Side-chain swaps in a minibinder against an ankyrin repeat protein

The target is a eukaryotic ankyrin repeat protein, or possibly one domain of it. Every structure and binding effect described here is computed, and none is measured in an experiment.

Target sequence: MCHAAANGHLEVLKYARAKGCPWGQNTCHAAAASGHLEVLKYAHENDCQWGQGTCECAAYYGHLECIKYAHENHCPWDDKTLNLAAANGHVECLKYAHENGCPWDDTGRAIYKAAVNGHLTCLKYARENGCPWNEYVCEAAASSGDLEVLQYATGMAENQP

Starting design: HYNNMSRAERRRADRALKLAMRLFKIVKKILKKTKSKKLRKILKKIIKKLLKFIHNAPDYPPQ

Backbone model:
């Protein structure tokens, strides 16, 4: 089931389900990870369970429409969703989730990972929208090799009260 | 790289990260209640080590 979902084989998935093949959360996770919105919709509409991993998978790979569908249909999420979006530079996923109530974690992992991986737009968004900052963000920016990220992070540190 | 980790290795890493984040919250709470300069210094060192581990932990999707 999850292999068909990961590969967007909706008709294969429908056939297997009609034959009574079991499925679980990994089917929804695989659809979300691969960005196959119609597969995700079919699975959810036909009683496939989902959890926080659905949004986490979509955030990791940058599939905004899967995050929107899952959240609009009451799929749970947690701070790992923001961390994975920020770490992988998926600013539209980061913005959507945060603006719809997904929390930052207190460790500042999201802003740190945006900095260390050179994701300037995620770094700017996190800083401007209340992600906890700590002393390691400038160090992370320096290790990224991205001068623009470092310049932004050092300006952020200078303005830190 | 982390893409070459087995599923078991990724699950262990994820559990370790979750534990470290829980410990961070606990130690931070204790630090807020603690008045002793010596104990506060120790707790701050623990927090720094936890943050270093948490920040450097690998990123991967759930499976």
């Amino acid at each position: 089931m999850c292999h068909a979902a990961a590969n967007g084989h909706l008709e294969v998935l429908k056939y297997a389900r009609a034959k009574g093949c079991p499925w679980g959360q990994n089917t929804c996770h695989a659809a979300a990870a691969s960005g196959h919105l119609e597969v995700l919709k079919y699975a959810h509409e036909n009683d496939c369970q989902w959890g926080q991993g659905t949004c986490e998978c979509a955030a990791y790979y940058g599939h905004l429409e899967c995050i929107k569908y899952a959240h609009e249909n009451h799929c749970p999420w947690d701070d790992k969703t923001l961390n994975l979006a920020a770490a992988n530079g998926h600013v539209e996923c980061l913005k959507y989730a945060h603006e719809n109530g997904c929390p930052w974690d207190d460790t500042g992992r999201a802003i740190y990972k945006a900095a260390v991986n050179g994701h300037l737009t995620c770094l700017k968004y996190a800083r401007e929208n209340g992600c906890p900052w700590n002393e390691y963000v400038c160090e992370a920016a320096a290790s990224s090799g991205d001068l623009e990220v470092l310049q932004y992070a050092t300006g952020m540190a200078e303005n830190q009260p | 790289h982390y893409n070459n980790m087995s599923r078991a290795e990724r699950r262990r890493a994820d559990r370790a990260l979750k534990l470290a984040m829980r410990l961070f919250k606990i130690v931070k709470k204790i630090l807020k209640k603690t008045k002793s300069k010596k104990l506060r210094k120790i707790l701050k060192k623990i927090i720094k080590k936890l943050l270093k581990f948490i920040h450097n932990a690998p990123d991967y999707p759930p499976q």

The 63-residue binder lays two helices and a tail against the target. Its first helix meets target K80, D106, T107 and R109, and its second meets target T107, R109, Y112, K113 and Y136. The tail runs past target L84 toward Y60, Y61 and C57. Each mutant is compared with the baseline, the best design so far. Residues belong to the binder unless marked as the target's.

1. Y60→F removes a hydroxyl from a tail residue that only grazes target Y60, K80 and L84. The swap is predicted to boost binding and enters the baseline. F60 still just brushes target Y60 and L84, while Y2 now rests against target Y60. The new ring's own contacts do little to explain the gain.

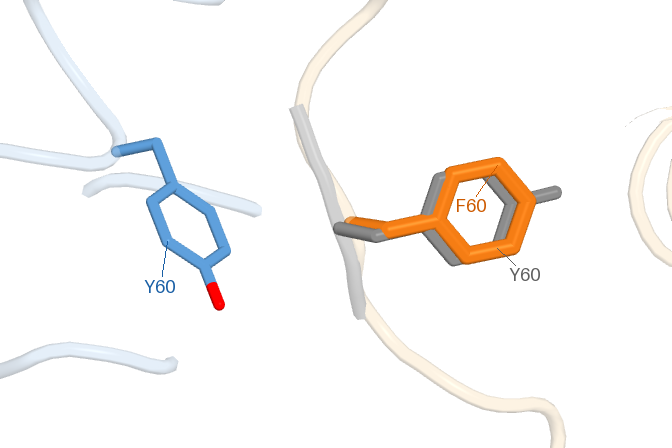
Binder Y60→F beside target Y60, with the old side chain in gray, the new one in orange and target residues in blue. Here and below, any dashes link polar atoms that lie close in one sampled model; a bond that most other predictions lack is treated as absent in the text.

2. Y2→V, D14→E and K48→R come together. Y2 touches target Y60 and hydrogen-bonds to target Y61, D14 in the first helix forms a salt bridge with target K80, and K48 in the second leans on target Y136. This mutant comes out behind in the prediction. V2 has no steady partner, and E14 and R48 only skim the target. Any of these losses could be responsible, even though both charges are preserved.

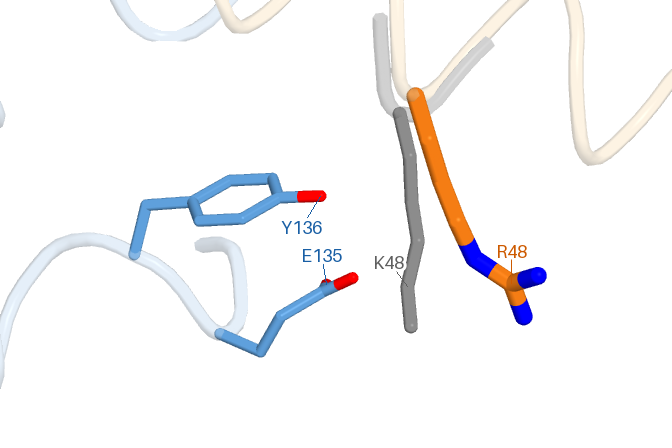
K48→R near target E135 and Y136.

3. H55→Y is paired with P61→I. H55, late in the second helix, hydrogen-bonds to the backbone of target T107 and lies against target Y112 and Y136, while P61 in the tail touches target Y60 and Y61. The pair comes out ahead in the prediction, and both swaps are kept. Y55 retains those contacts, adds packing against target R109 and hydrogen-bonds to target N134. I61 extends its reach to target E56, C57 and L84. Both probably fill their sites better, but their shares cannot be separated.

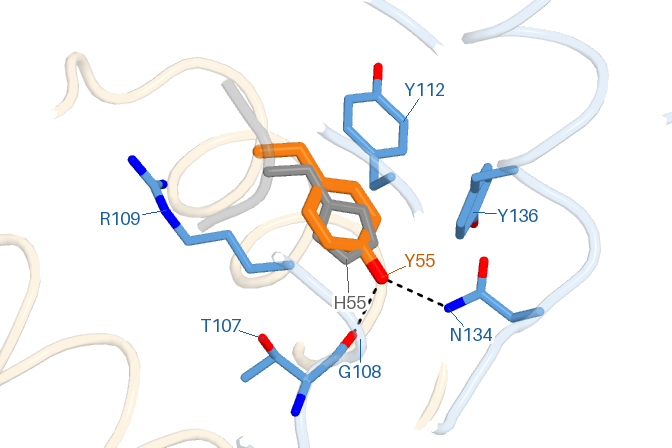
H55→Y among target T107, R109, Y112, N134 and Y136.

4. M21→K puts a charge on the first helix, where methionine lies against target R109. Binding is predicted to diminish. K21 forms a salt bridge with target D105 but sits near the positive R109, while the D14 salt bridge and I54's packing against that arginine disappear. Repulsion and lost packing likely outweigh the new pairing.

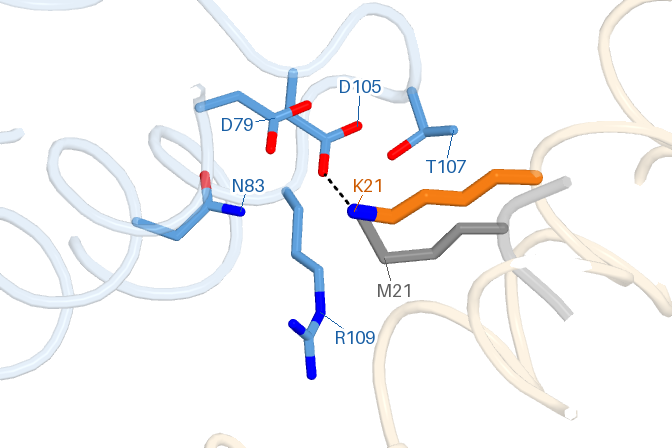
M21→K near target D105, T107 and R109.

5. P62→H replaces a tail proline nestled against target H29, G53 and C57. The prediction puts this mutant behind. Histidine keeps only target H29, suggesting that proline's compact, rigid ring suits this spot better.

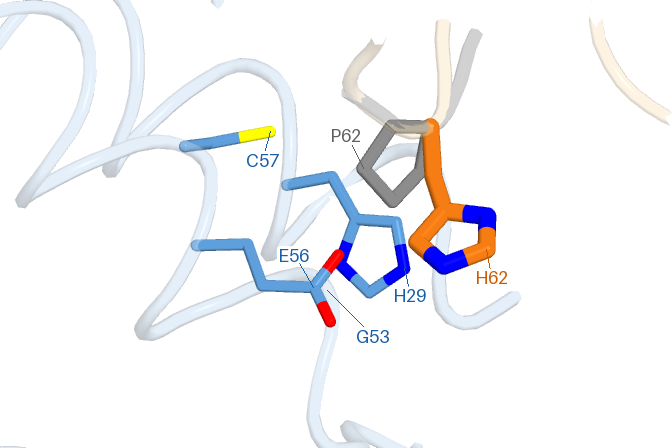
P62→H beside target H29, G53, E56 and C57.

6. Y2→N alters a residue that by now has no steady contact, and L51→F enlarges a second-helix residue touching target T107 and Y136. Together they are predicted to diminish binding sharply. The mutant cannot be placed on the target with confidence. Crowding by the phenyl ring is plausible, but neither swap is tested alone.

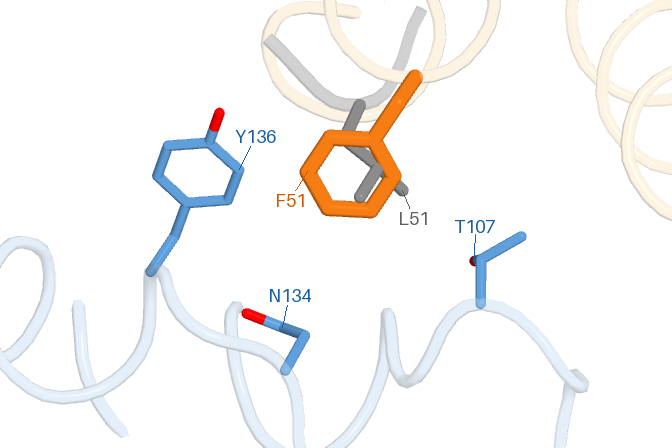
L51→F near target T107, N134 and Y136.

7. Y55→I exchanges the ring that hydrogen-bonds to target T107 and N134 for a branched aliphatic group. It comes out far behind in the prediction. I55 still touches target Y112 and Y136 but loses those hydrogen bonds and the packing against target R109. A new salt bridge from K48 to target E135 does not compensate. Greasy bulk alone appears insufficient here.

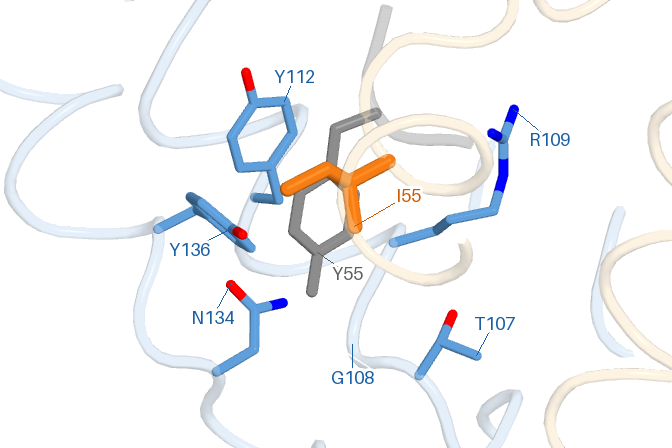
Y55→I among target T107, R109, Y112, N134 and Y136.

8. L17→F enlarges a first-helix residue resting on target R109. This swap is predicted to diminish binding. F17 still touches the arginine, but I54's packing and P58's backbone hydrogen bond to it vanish, as does the D14 salt bridge. The larger ring may disturb its neighbors' fit.

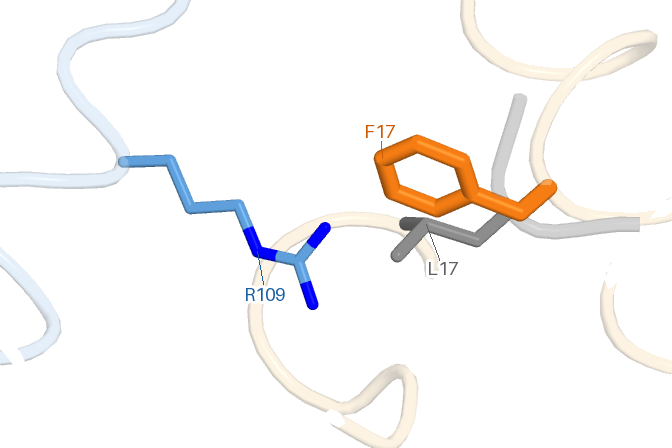
L17→F beside target R109.

9. L17→K changes the same leucine against target R109, while Y55→W enlarges the ring bonded to target T107 and N134. The mutant falls far behind in the prediction. K17 brings like charge near target R109, and W55 keeps the bond to target T107 but merely packs against N134. New salt bridges from K25 to target D106 and K52 to target E139 do not rescue it. Either swap, or both, may be at fault.

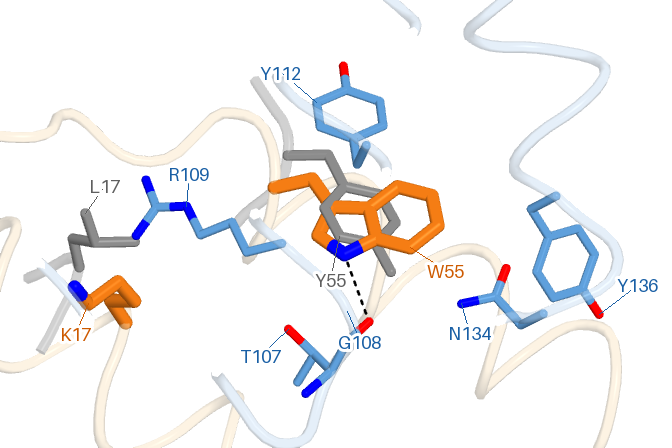
Y55→W and L17→K, with target T107, R109, Y112, N134 and Y136.

10. I54→V, F60→Y and Q63→V are combined. I54 in the second helix lies against target T107 and R109, and the backbones of tail residues F60 and Q63 hydrogen-bond to target K80 and N26, respectively. The combination is predicted to boost binding and becomes the baseline, undoing the first swap. V54 and Y60 keep their predecessors' contacts, while V63 settles against target H29 and C57. That nonpolar contact may offset several backbone hydrogen bonds lost elsewhere, though no single swap can take the credit.

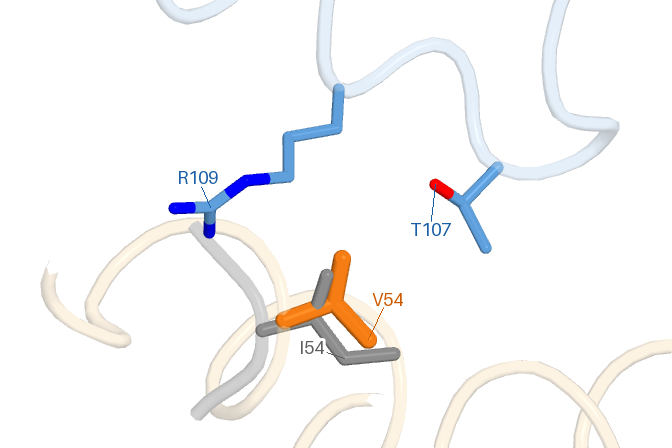
I54→V beside target T107 and R109.

11. V54→I and I61→P restore starting residues, alongside Y55→K. V54 touches target T107 and R109, Y55 bonds to target T107 and N134, and I61 spans the patch around target Y60 and Y61. In the prediction, this mutant comes out far behind. No reliable binding arrangement emerges. Lysine is the likeliest cause, since the restored residues are tolerated in earlier designs, but it is not isolated.

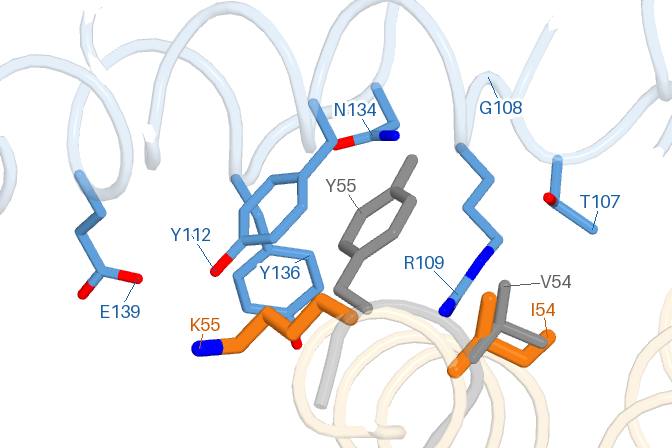
Y55→K and V54→I, with target T107, R109, Y112, N134 and Y136.

12. L17→I, K25→A and L51→F alter residues touching target R109, D106 and T107, respectively. Binding is predicted to diminish greatly. The binder's position becomes too uncertain for contacts to be read. Sharing F51 with the sixth mutant casts suspicion on that ring without proving it responsible.

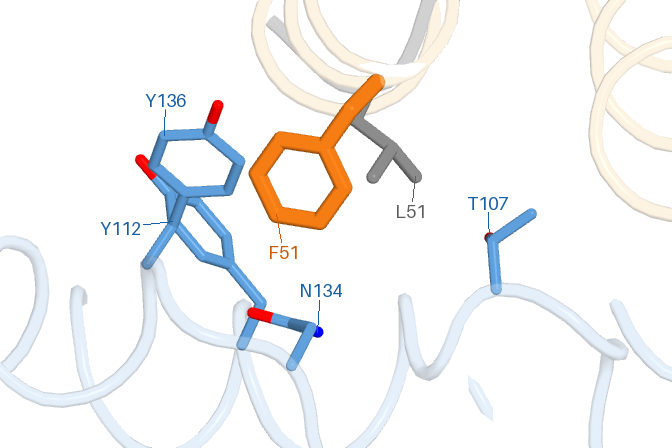
L51→F near target T107, Y112, N134 and Y136.

13. Y55→R puts a flexible, positive side chain in place of the ring bonded to target T107 and N134. The prediction leaves it far behind. Like isoleucine, arginine touches target Y112 and Y136 but loses the hydrogen bonds and the packing against target R109. Its polar groups apparently cannot reproduce tyrosine's geometry.

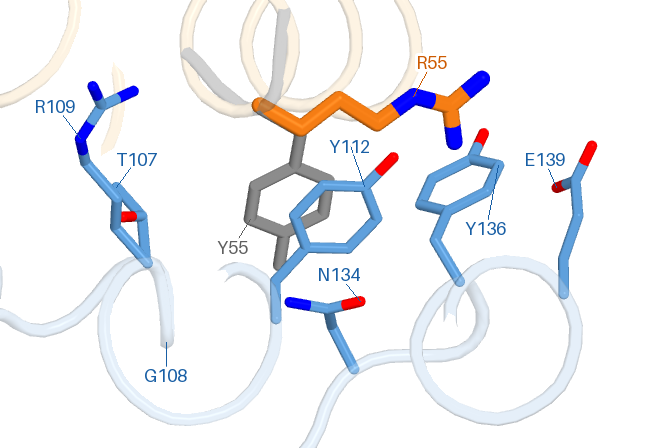
Y55→R among target T107, R109, Y112, N134 and Y136.

14. V54→E charges the residue against target T107 and R109, and V63→I lengthens the one against target H29 and C57. The pair is predicted to diminish binding substantially. I63 additionally reaches target A30 and A33. E54 forms a salt bridge with target R109 but approaches the negative target D105, and L17 and M21 lose their packing on the arginine. The glutamate is the more likely culprit, though the swaps are not separated.

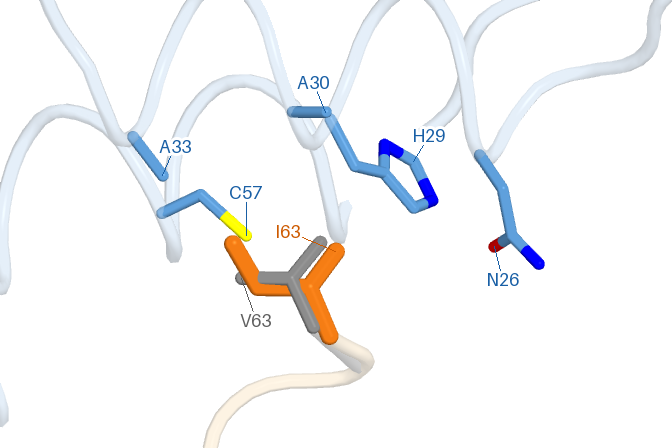
V63→I beside target H29, A30, A33 and C57.

15. K52→R, D59→E and Y60→F are all conservative swaps. K52 in the second helix touches target Y136 and pairs with target E139. In the tail, D59 touches target L84 and pairs with target R109, and Y60's backbone bonds to target K80. This mutant ends up behind in the prediction. E59 and F60 preserve their contacts, whereas R52 has no steady partner, which may account for the decline.

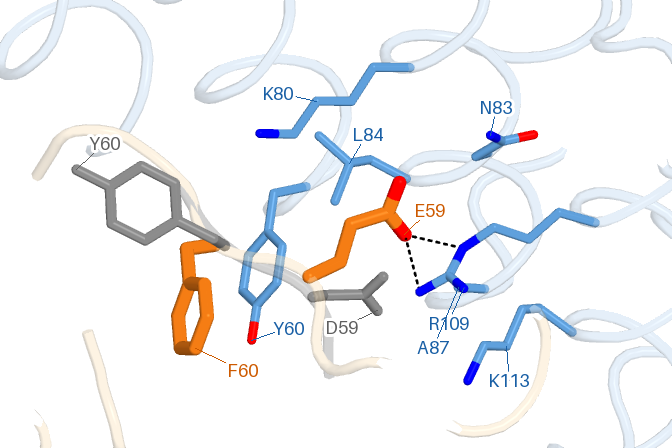
D59→E and Y60→F, with target Y60, K80, L84 and R109.

16. V54→K places a long, positive side chain where valine meets target T107 and R109. A steep drop in binding is predicted. No trustworthy placement results, so contacts cannot explain it. Together with the glutamate mutant, it suggests that this site between target D105 and R109 accommodates neither charge.

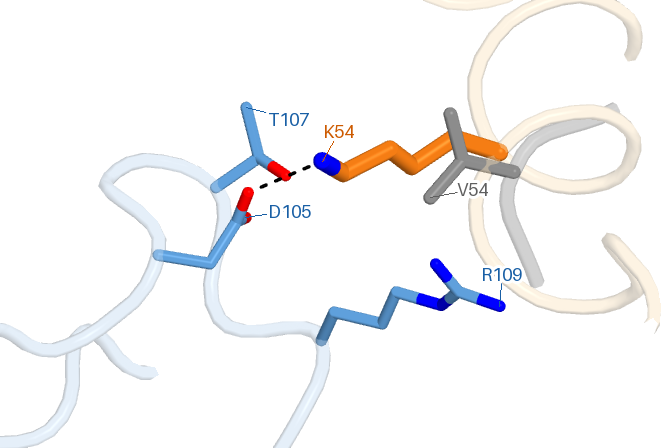
V54→K near target D105, T107 and R109.

The tenth mutant is the best overall, coming out far ahead of the start in the prediction, with a confidently modelled interface. Its net changes are I54→V, H55→Y, P61→I and Q63→V.

Final design: HYNNMSRAERRRADRALKLAMRLFKIVKKILKKTKSKKLRKILKKIIKKLLKFVYNAPDYIPV

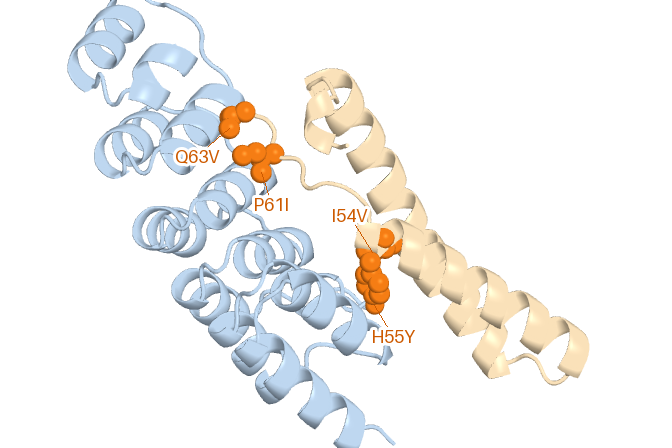
The whole final complex, with the target in pale blue, the binder in pale orange and side chains that differ from the start as orange spheres.

The predictions favor uncharged packing around target T107 and R109, supplied by L17, M21, L51 and valine or isoleucine at 54. At 55 they favor tyrosine, which fits against target R109, Y112 and Y136 while hydrogen-bonding to target T107 and N134. In the tail, the favored design covers the surface from target H29 to Y61 with nonpolar I61, P62 and V63, while position 60 shows no consistent preference between tyrosine and phenylalanine. It also holds salt bridges from D14, K52 and D59 to target K80, E139 and R109, respectively.

The predictions argue against lysine at 21 or 54, phenylalanine at 17, isoleucine or arginine at 55, and histidine at 62. Lysine at 17, phenylalanine at 51 and glutamate at 54 are suspect on less direct evidence. Near target D105 and R109, a new salt bridge appears to be a poor trade when it brings like charges together and displaces nonpolar packing.